# Side-chain changes in a nanobody directed at a Streptomyces SRPBCC protein

The target is an SRPBCC family protein from the Streptomyces aurantiacus group, or possibly one domain of it.

Target sequence: MRVDQVFPHPPAKVWRALTEPRLLVQWQMQGAEAFRLEVLAFEPQRMPSLRWTDADPANSADWTVTWKVEQEGRGTRLFLVHEGFDPDDPAQLMARSIMDGGWRTHVMRALGHTMERI

Starting nanobody (VHH), 118 residues: EVQLVESGGGLVQPGGSLRLSCAASGYTFSKLIMGWYRQAPGKGREFVAAIDNIGNTKYADSVKGRFTISRDNSKNTVYLQMNSLRAEDTAVYYCAAYRVGPSLKTYWGQGTQVTVSS

Modelled complex:
Amino acid sequence: MRVDQVFPHPPAKVWRALTEPRLLVQWQMQGAEAFRLEVLAFEPQRMPSLRWTDADPANSADWTVTWKVEQEGRGTRLFLVHEGFDPDDPAQLMARSIMDGGWRTHVMRALGHTMERI
Amino acid sequence: EVQLVESGGGLVQPGGSLRLSCAASGYTFSKLIMGWYRQAPGKGREFVAAIDNIGNTKYADSVKGRFTISRDNSKNTVYLQMNSLRAEDTAVYYCAAYRVGPSLKTYWGQGTQVTVSS
């Protein structure tokens, strides 16, 4: 599943919102403080990326979230790729559909609001 | 944590009926996707039915028209009504819950045996 959104903020500001814990709690779901991003991958290419994994090793999820930050003019195009849903499991496809709606509406709006206040 | 407790399994004659129940606790039930899976001896776990948080349903082709999934949010319970049972429906039936959100978690019950035999 792939989602993208354009923001009128430079890539460095978007990267801060994705990586700083105090900013993460402002746009993530309620209860996000029990939830951690543990792995950050900076590719040597011109487009930075971030892989999101569960902080608890006992809960190693098969699902992954990858953020990609691209400069677009004076702003940023932010990509989200959410993978690991089993295409042969109808309940996981239902979960994927709900997550697609949540990313596109709630999360991207909250992220934009967070960046306006930095 | 989400905890799931199945009940209602047993021995039944071909053509008979059973109703499985799964009581969920430890999370807001109205935010869970609920599902039923089954595993016959020597086979992989197979999807049976799922119901999302707003009542949309999906069924495996092998059970359509015979099985009905439903949920009662006031009782934090999902049901599987199984009618016109056949020998090939013999399996351990597992309740599953999908906590949809950034932490993408699947929870499983312990299973309940359904045996369809003359």

The starting binder sits against target D89 and the helical stretch from P90 to M99. Its framework residues Y37 and F47 meet target D89 and P90, while CDR3 extends toward target F35, W52 and N59. All structures and binding effects here are computed rather than measured, and may be mistaken.

Numbering is sequential along each chain, not by an antibody scheme, and residues are the binder's unless assigned to the target. Each round alters the baseline, the best design so far.

## Round 1: Y to V at position 98, G to V at 101, L to W at 104

In CDR3, Y98 hydrogen-bonds to target D89 and rests on target A91. G101 grazes target M29 and M99, and L104 grazes target A61, W63 and F85. The changes are predicted to weaken binding and are dropped. No reliable pose emerges, so contacts cannot explain the loss.

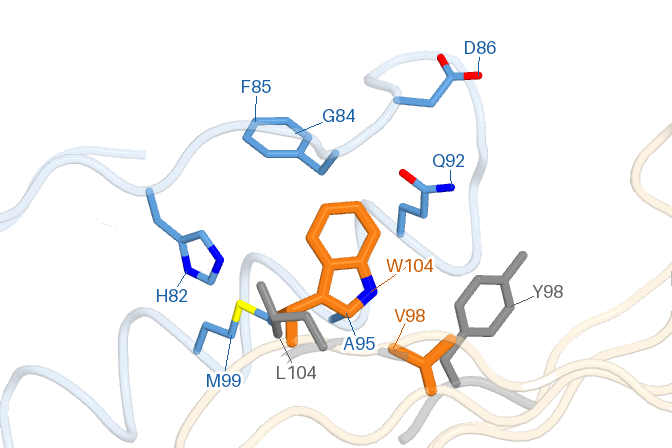
L to W at 104 and Y to V at 98, with old side chains gray, new ones orange, and target residues including H82, F85 and Q92 blue. Throughout, dashed lines are the polar contacts of just the one model drawn; the description keeps to bonds found in a majority of the models.

## Round 2: Y to D at position 98, P to R at 102

Y98 meets target D89 and A91, while P102, also in CDR3, lies against target M29, F35 and W52. This pair is far inferior by the score, and its placement is uncertain. Aspartate may repel target D89, and arginine may bring charge into a nonpolar patch.

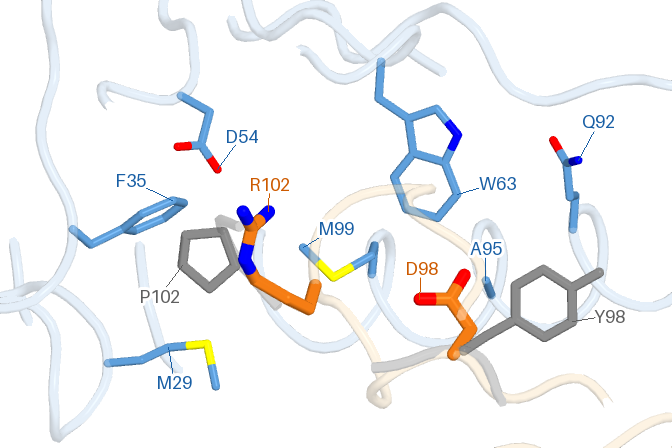
P to R at 102 and Y to D at 98, overlaid on the baseline pose near target M29, F35 and Q92.

## Round 3: I to N at position 33, I to L at 51, P to L at 102

I33 in CDR1 covers target M94, A95 and I98, I51 in CDR2 skims target M94, and P102 meets target M29, F35 and W52. Predicted binding diminishes sharply, with no dependable pose. A polar amide may suit the hydrophobic helix face poorly, though its effect is not isolated.

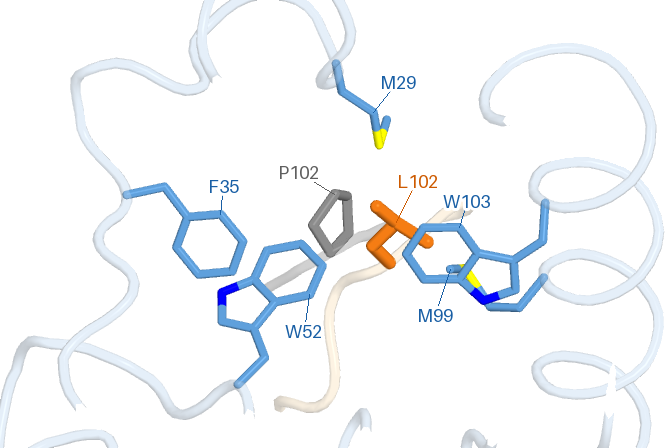
P to L at 102, overlaid on the baseline pose near target M29, F35 and W52.

## Round 4: I to W at position 33, I to V at 51

I33 sits against target M94, A95 and I98, whereas I51 hardly reaches the helix. The pair is predicted to weaken binding greatly. The binder cannot be placed reliably, but tryptophan may be too large for the space that isoleucine fills.

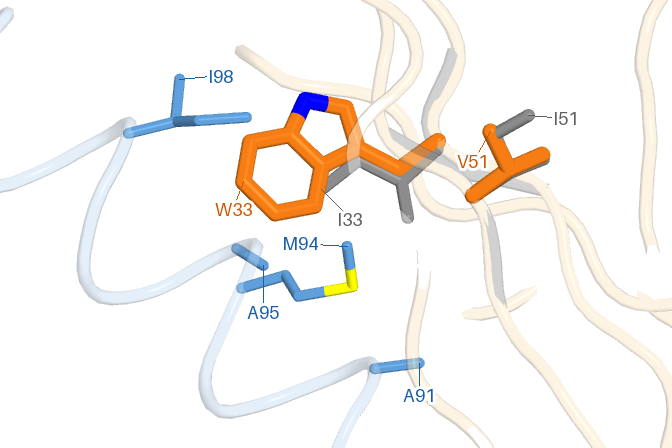
I to W at 33 and I to V at 51, overlaid on the baseline pose near target M94, A95 and I98.

## Round 5: P to D at position 102, L to V at 104

P102 contacts target M29, F35 and W52, and L104 brushes target A61, W63 and F85. By the score, the variant is far inferior. Its pose is unresolved, although burying a carboxylate among aromatic rings is a plausible cost.

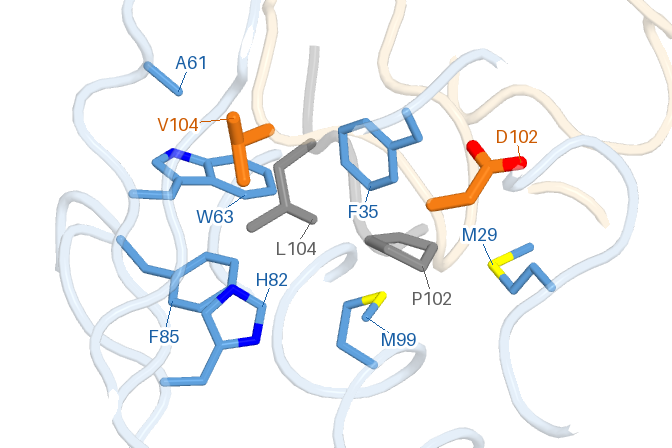
L to V at 104 and P to D at 102, overlaid on the baseline pose near target F35, W63 and F85.

## Round 6: V to I at position 100, P to R at 102

V100 in CDR3 rests on target A95, I98 and M99, and P102 on target M29, F35 and W52. The changes are predicted to diminish binding greatly and leave no trustworthy pose. Arginine, shared with round 2, is the likelier cause, but isoleucine is not tested alone.

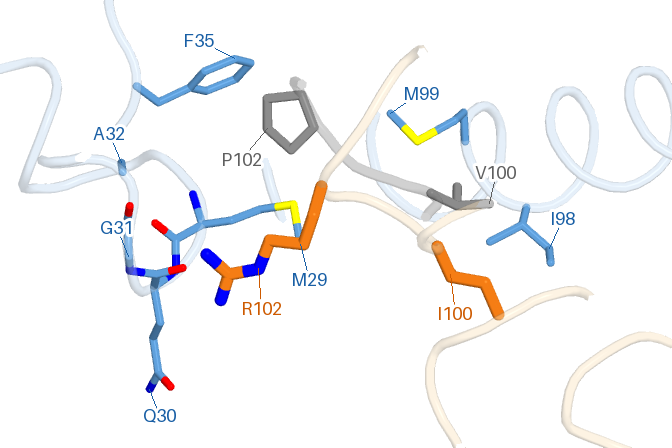
P to R at 102 and V to I at 100, overlaid on the baseline pose near target F35, I98 and M99.

## Round 7: S to A at position 103, L to N at 104

In CDR3, S103 leans on target F35, while L104 only skirts target A61, W63 and F85. The pair is predicted to strengthen binding and becomes the baseline.

Both new residues contact target W63, and N104 also meets target F85 and hydrogen-bonds to target H82. P102 loses its contact with target M29. The gain may reflect a loop that settles more closely against these rings.

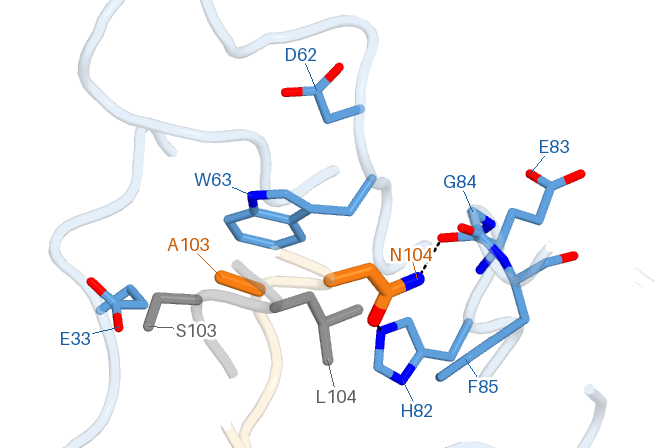
L to N at 104 and S to A at 103, with target W63, H82 and F85.

## Round 8: P to Y at position 102, N to L at 104

P102 now lies against target W63 and W103, with its backbone bonded to target H82. N104 engages target W63, H82 and F85. The variant scores as far inferior and has no reliable pose. Losing the amide's hydrogen bond while enlarging position 102 may unsettle this particular loop arrangement.

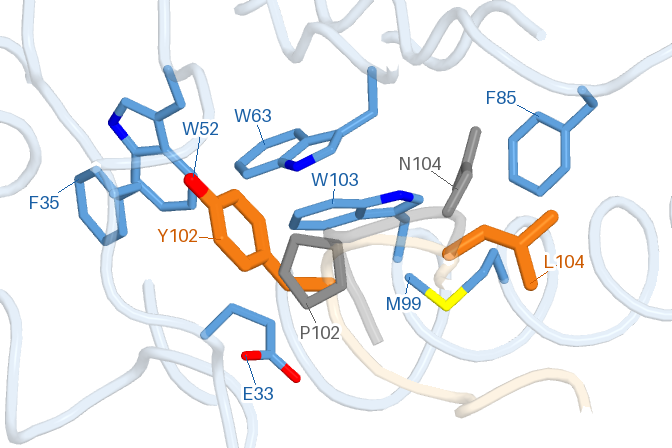
P to Y at 102 and N to L at 104, overlaid on the baseline pose near target W52, W63 and F85.

## Round 9: P to Y at position 102, A to N at 103, T to Y at 106

P102 contacts target W63, H82 and W103, A103 meets target W63, and T106, later in CDR3, grazes target Q92. Together the changes are predicted to weaken binding.

Y102 hydrogen-bonds to target Q28 and nestles among target F35, W52, W63 and W103. Y106 bonds to target D89, while N103 makes little contact. However, Y37 loses its packing against target D89, and N104 releases target W63 and H82. These losses may outweigh the additions.

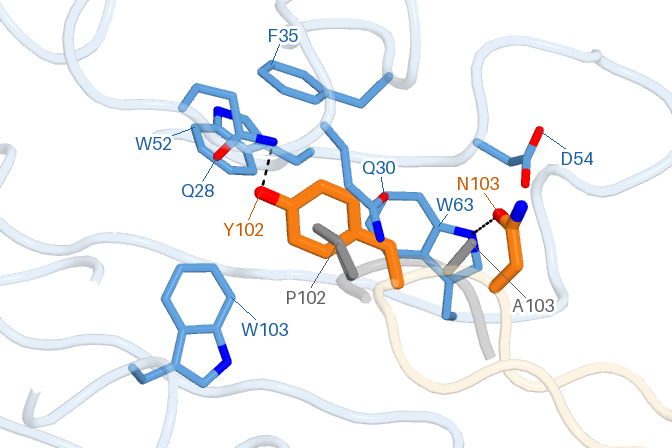
P to Y at 102 and A to N at 103, with target Q28, F35, W52 and W63.

## Round 10: Y to R at position 27, N to M at 104

Y27 in CDR1 has no lasting target contact, whereas N104 touches target W63 and F85 and bonds to target H82. The result is inferior by the score. R27 stays unengaged, and M104 meets target W63 and A95 and pairs backbones with target D62. T106 also bonds to target D62, but losing the bond to target H82 and the A103 contact with target W63 may matter more.

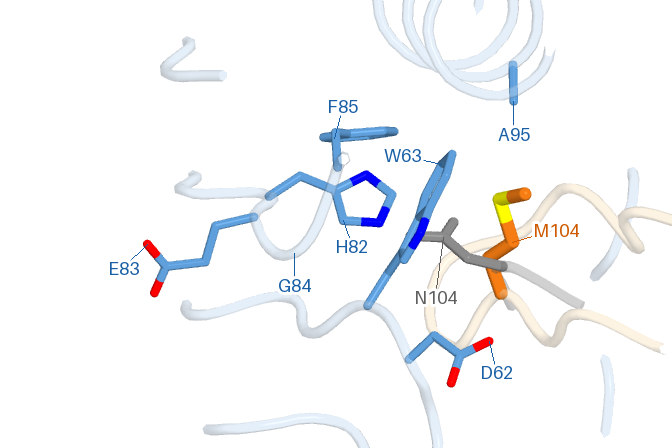
N to M at 104, with target D62, W63, H82 and A95.

## Round 11: I to D at position 33, K to V at 58

I33 covers target M94, A95 and I98, and K58 in CDR2 lightly touches target P90 and M94. Modelled binding weakens severely, and the pose is uncertain. A charge against the nonpolar helix is probably costly, consistent with the other replacements of I33.

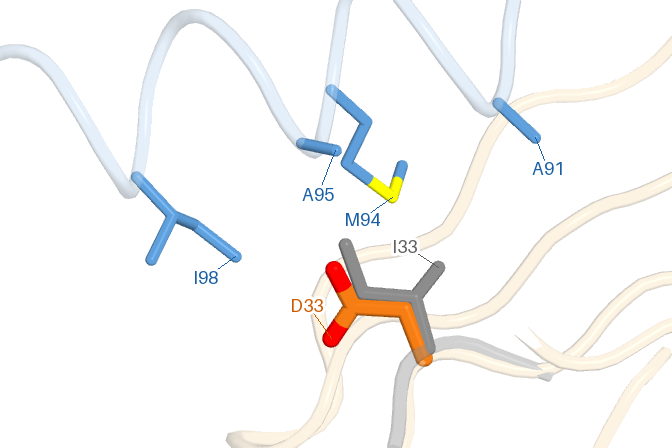
I to D at 33, overlaid on the baseline pose near target M94, A95 and I98.

## Round 12: N to F at position 53, P to M at 102

N53 in CDR2 just reaches target I98, while P102 contacts target W63, H82 and W103. The pair is predicted to diminish binding steeply. Without a dependable pose the cause stays open, but added hydrophobic bulk is evidently not enough.

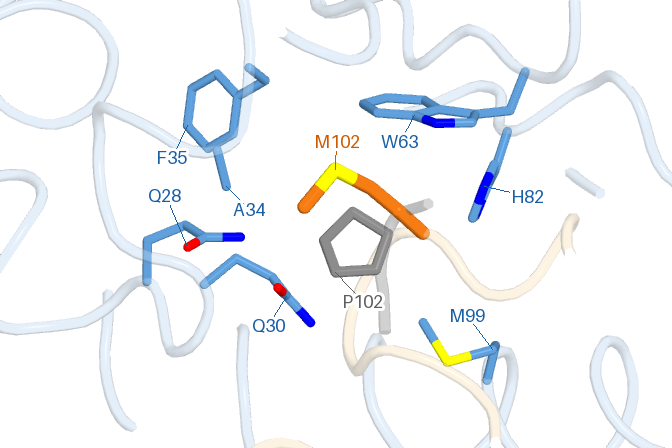
P to M at 102, with target F35, W63 and H82.

## Round 13: G to N at position 101, K to R at 105

These CDR3 residues make only glancing contact, G101 with target H82 and M99 and K105 with target N59. By the score, the variant is inferior. N101 rests on target M29 and M99 and bonds through its backbone to target Q30, while R105 meets target N59 and forms a salt bridge with target D54. These added contacts do not explain the decline.

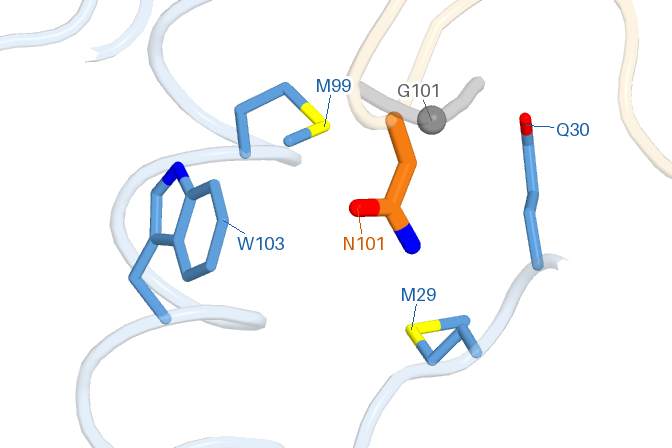
G to N at 101, with target M29, Q30 and M99.

## Round 14: A to S at position 103, K to I at 105

A103 rests on target W63, and K105 brushes target N59. The changes are predicted to weaken binding, so the round 7 design remains the baseline. S103 keeps the contact with target W63, and I105 scarcely reaches target D54 and N59. Contacts differ little, though isoleucine may suit these polar neighbors poorly.

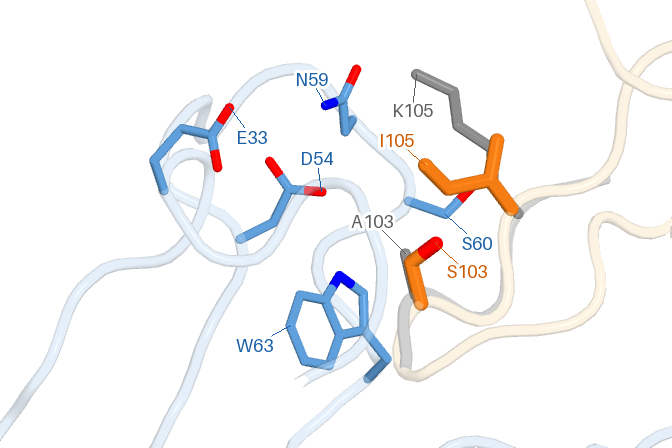
A to S at 103 and K to I at 105, with target D54, N59 and W63.

## Round 15: Y to L at position 98, P to Y at 102, A to N at 103

In the baseline, Y98 leans on target Q92, P102 contacts target W63, H82 and W103, and A103 meets target W63. This combination is superior by the score and is carried forward.

L98 fits against target A91 and Q92. Y102 reaches target F35, W52, W63 and W103 and hydrogen-bonds to the backbone of target M29, while N103 bonds to target D54 and D62. N104 trades target W63 and H82 for target Q92 and A95. Round 9 also includes Y102 and N103, so their value seems to depend on context, perhaps on room left by the smaller L98.

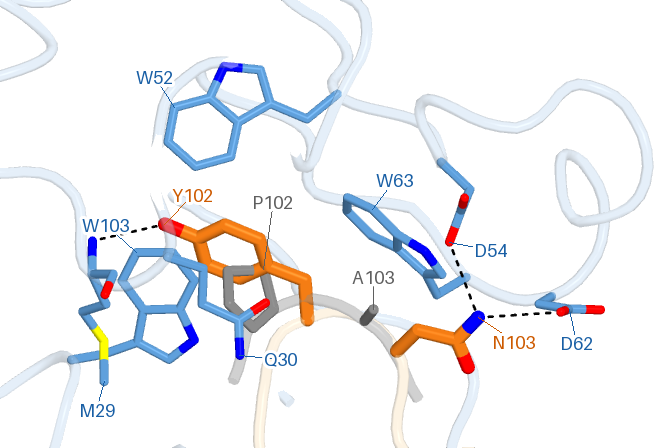
P to Y at 102 and A to N at 103, with target M29, W52, D54 and D62.

## Round 16: I to Q at position 51, Y to I at 102

I51 skims target M94, and Y102 spans the target's aromatic cluster. The pair is predicted to diminish binding. Q51 remains peripheral, and I102 keeps target W52, W63 and W103 but loses target F35 and the bond to target M29. N104 also releases target Q92 and A95, although T106 gains a bond to the former. Isoleucine probably lacks the reach that tyrosine's ring and hydroxyl provide.

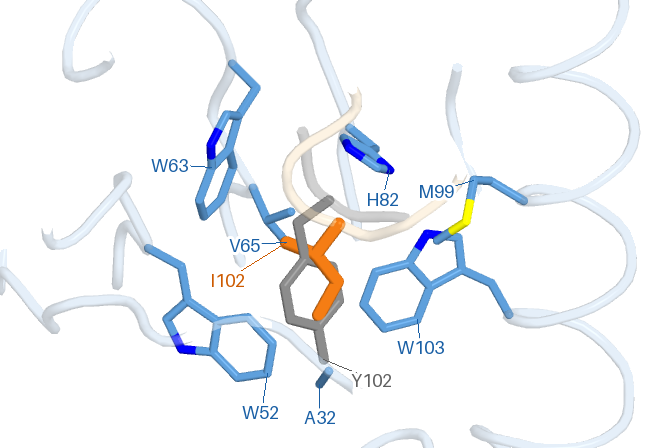
Y to I at 102, with target W52, W63 and W103.

## Round 17: N to L at position 104, T to Y at 106

N104 touches target F85 and A95 and bonds through its backbone to target Q92, which T106 only grazes. The changes are predicted to boost binding, and both enter the baseline.

L104 lies against target W63, Q92 and A95 and pairs backbones with target A61. Y106 runs along target N59 to A61, pairs backbones with target N59, and hydrogen-bonds to target D89 and Q92. CDR3 thus appears to bridge the target's loop and helix. Each change also occurs in an inferior variant (rounds 8 and 9), suggesting that its neighbors matter.

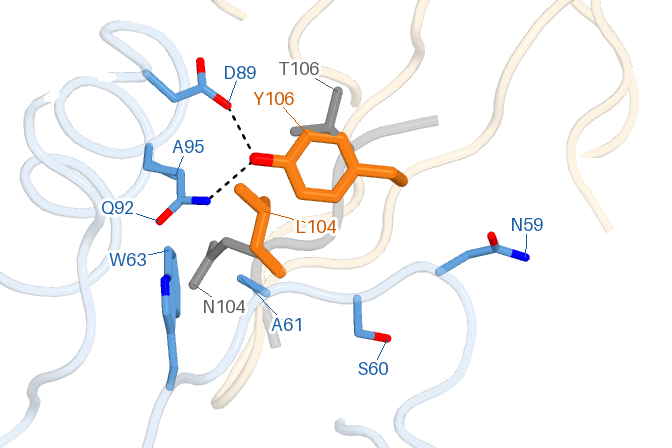
N to L at 104 and T to Y at 106, with target N59, A61, W63 and D89.

## Round 18: I to W at position 33, N to Y at 103

I33 covers target M94, A95 and I98, while N103 hydrogen-bonds to target E33, D54 and the backbone of target A61 and W63. The variant is far inferior by the score and cannot be placed with confidence. Tryptophan may crowd the helix, as suspected in round 4, and tyrosine may disrupt the polar network.

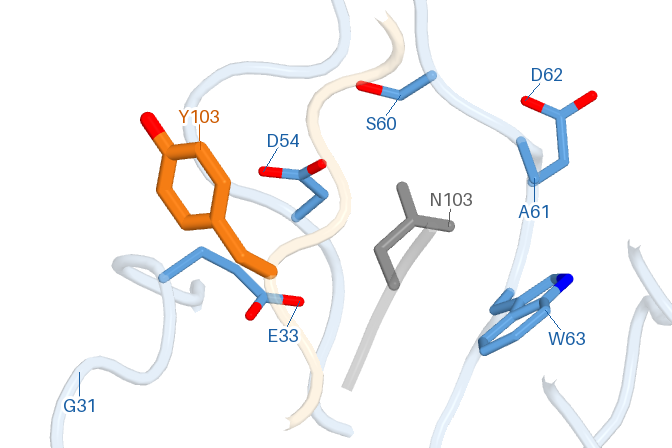
N to Y at 103, overlaid on the baseline pose near target E33, D54, A61 and W63.

## Round 19: A to W at position 50, G to Y at 101, L to F at 104

A50 in CDR2 brushes target A91 and M94, and G101 lightly touches target residues including M29, W63 and M99. L104 engages target A61, W63, Q92 and A95. These changes are predicted to weaken binding greatly. No reliable pose results, but the larger rings may overfill the interface.

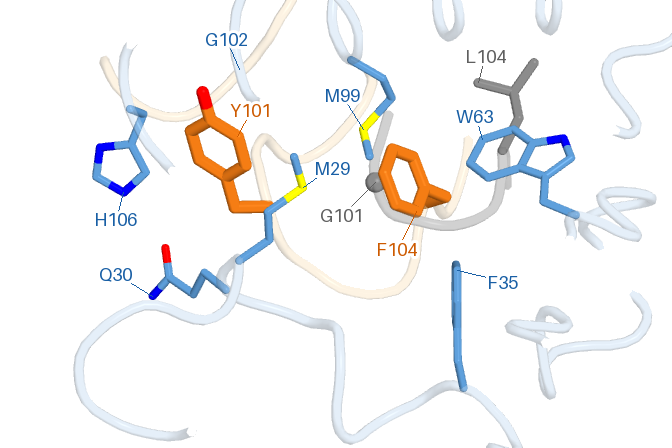
L to F at 104 and G to Y at 101, with target M29, F35, W63 and M99.

## The final design and what the predictions favor

The best design overall comes from round 17: EVQLVESGGGLVQPGGSLRLSCAASGYTFSKLIMGWYRQAPGKGREFVAAIDNIGNTKYADSVKGRFTISRDNSKNTVYLQMNSLRAEDTAVYYCAALRVGYNLKYYWGQGTQVTVSS

It differs from the start by Y to L at position 98, P to Y at 102, S to N at 103 and T to Y at 106, with position 104 back at leucine. It is far superior to the start by the score, and its interface is predicted with confidence.

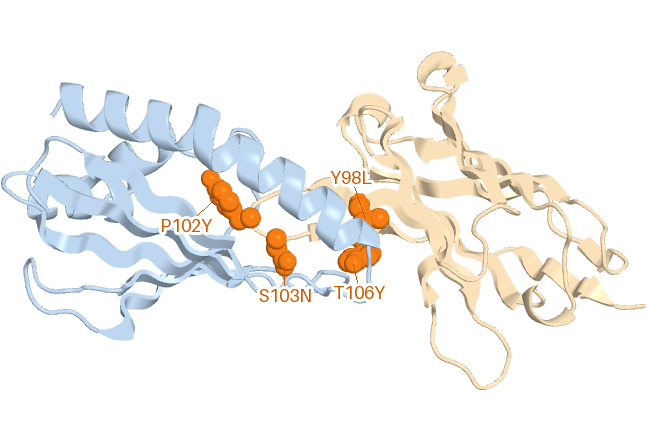
The whole final complex, with the target pale blue, the binder pale orange and side chains that differ from the start as orange spheres.

Along the target's helix, the predictions favor medium-sized aliphatic side chains: I33, L98 and V100 cover target A91, M94, A95, I98 and M99. Y37 hydrogen-bonds to target D89, while F47, D52 and K58 add packing around target P90 and M94.

In the rest of CDR3, they favor tyrosine at 102 for the target's aromatic cluster and a compact amide at 103 for target D54 and the nearby backbone. Leucine at 104 lies against target W63, lysine at 105 forms a salt bridge with target D54, and tyrosine at 106 links the target's loop and helix. These residues are favored as a set, since no round tests a change alone.

The predictions argue against polar, charged or very large residues at 33, charge at 102, replacing G101 or K105, and aromatic bulk at 103 or 104. They also show that extra contacts need not improve a design, particularly when existing ones are displaced.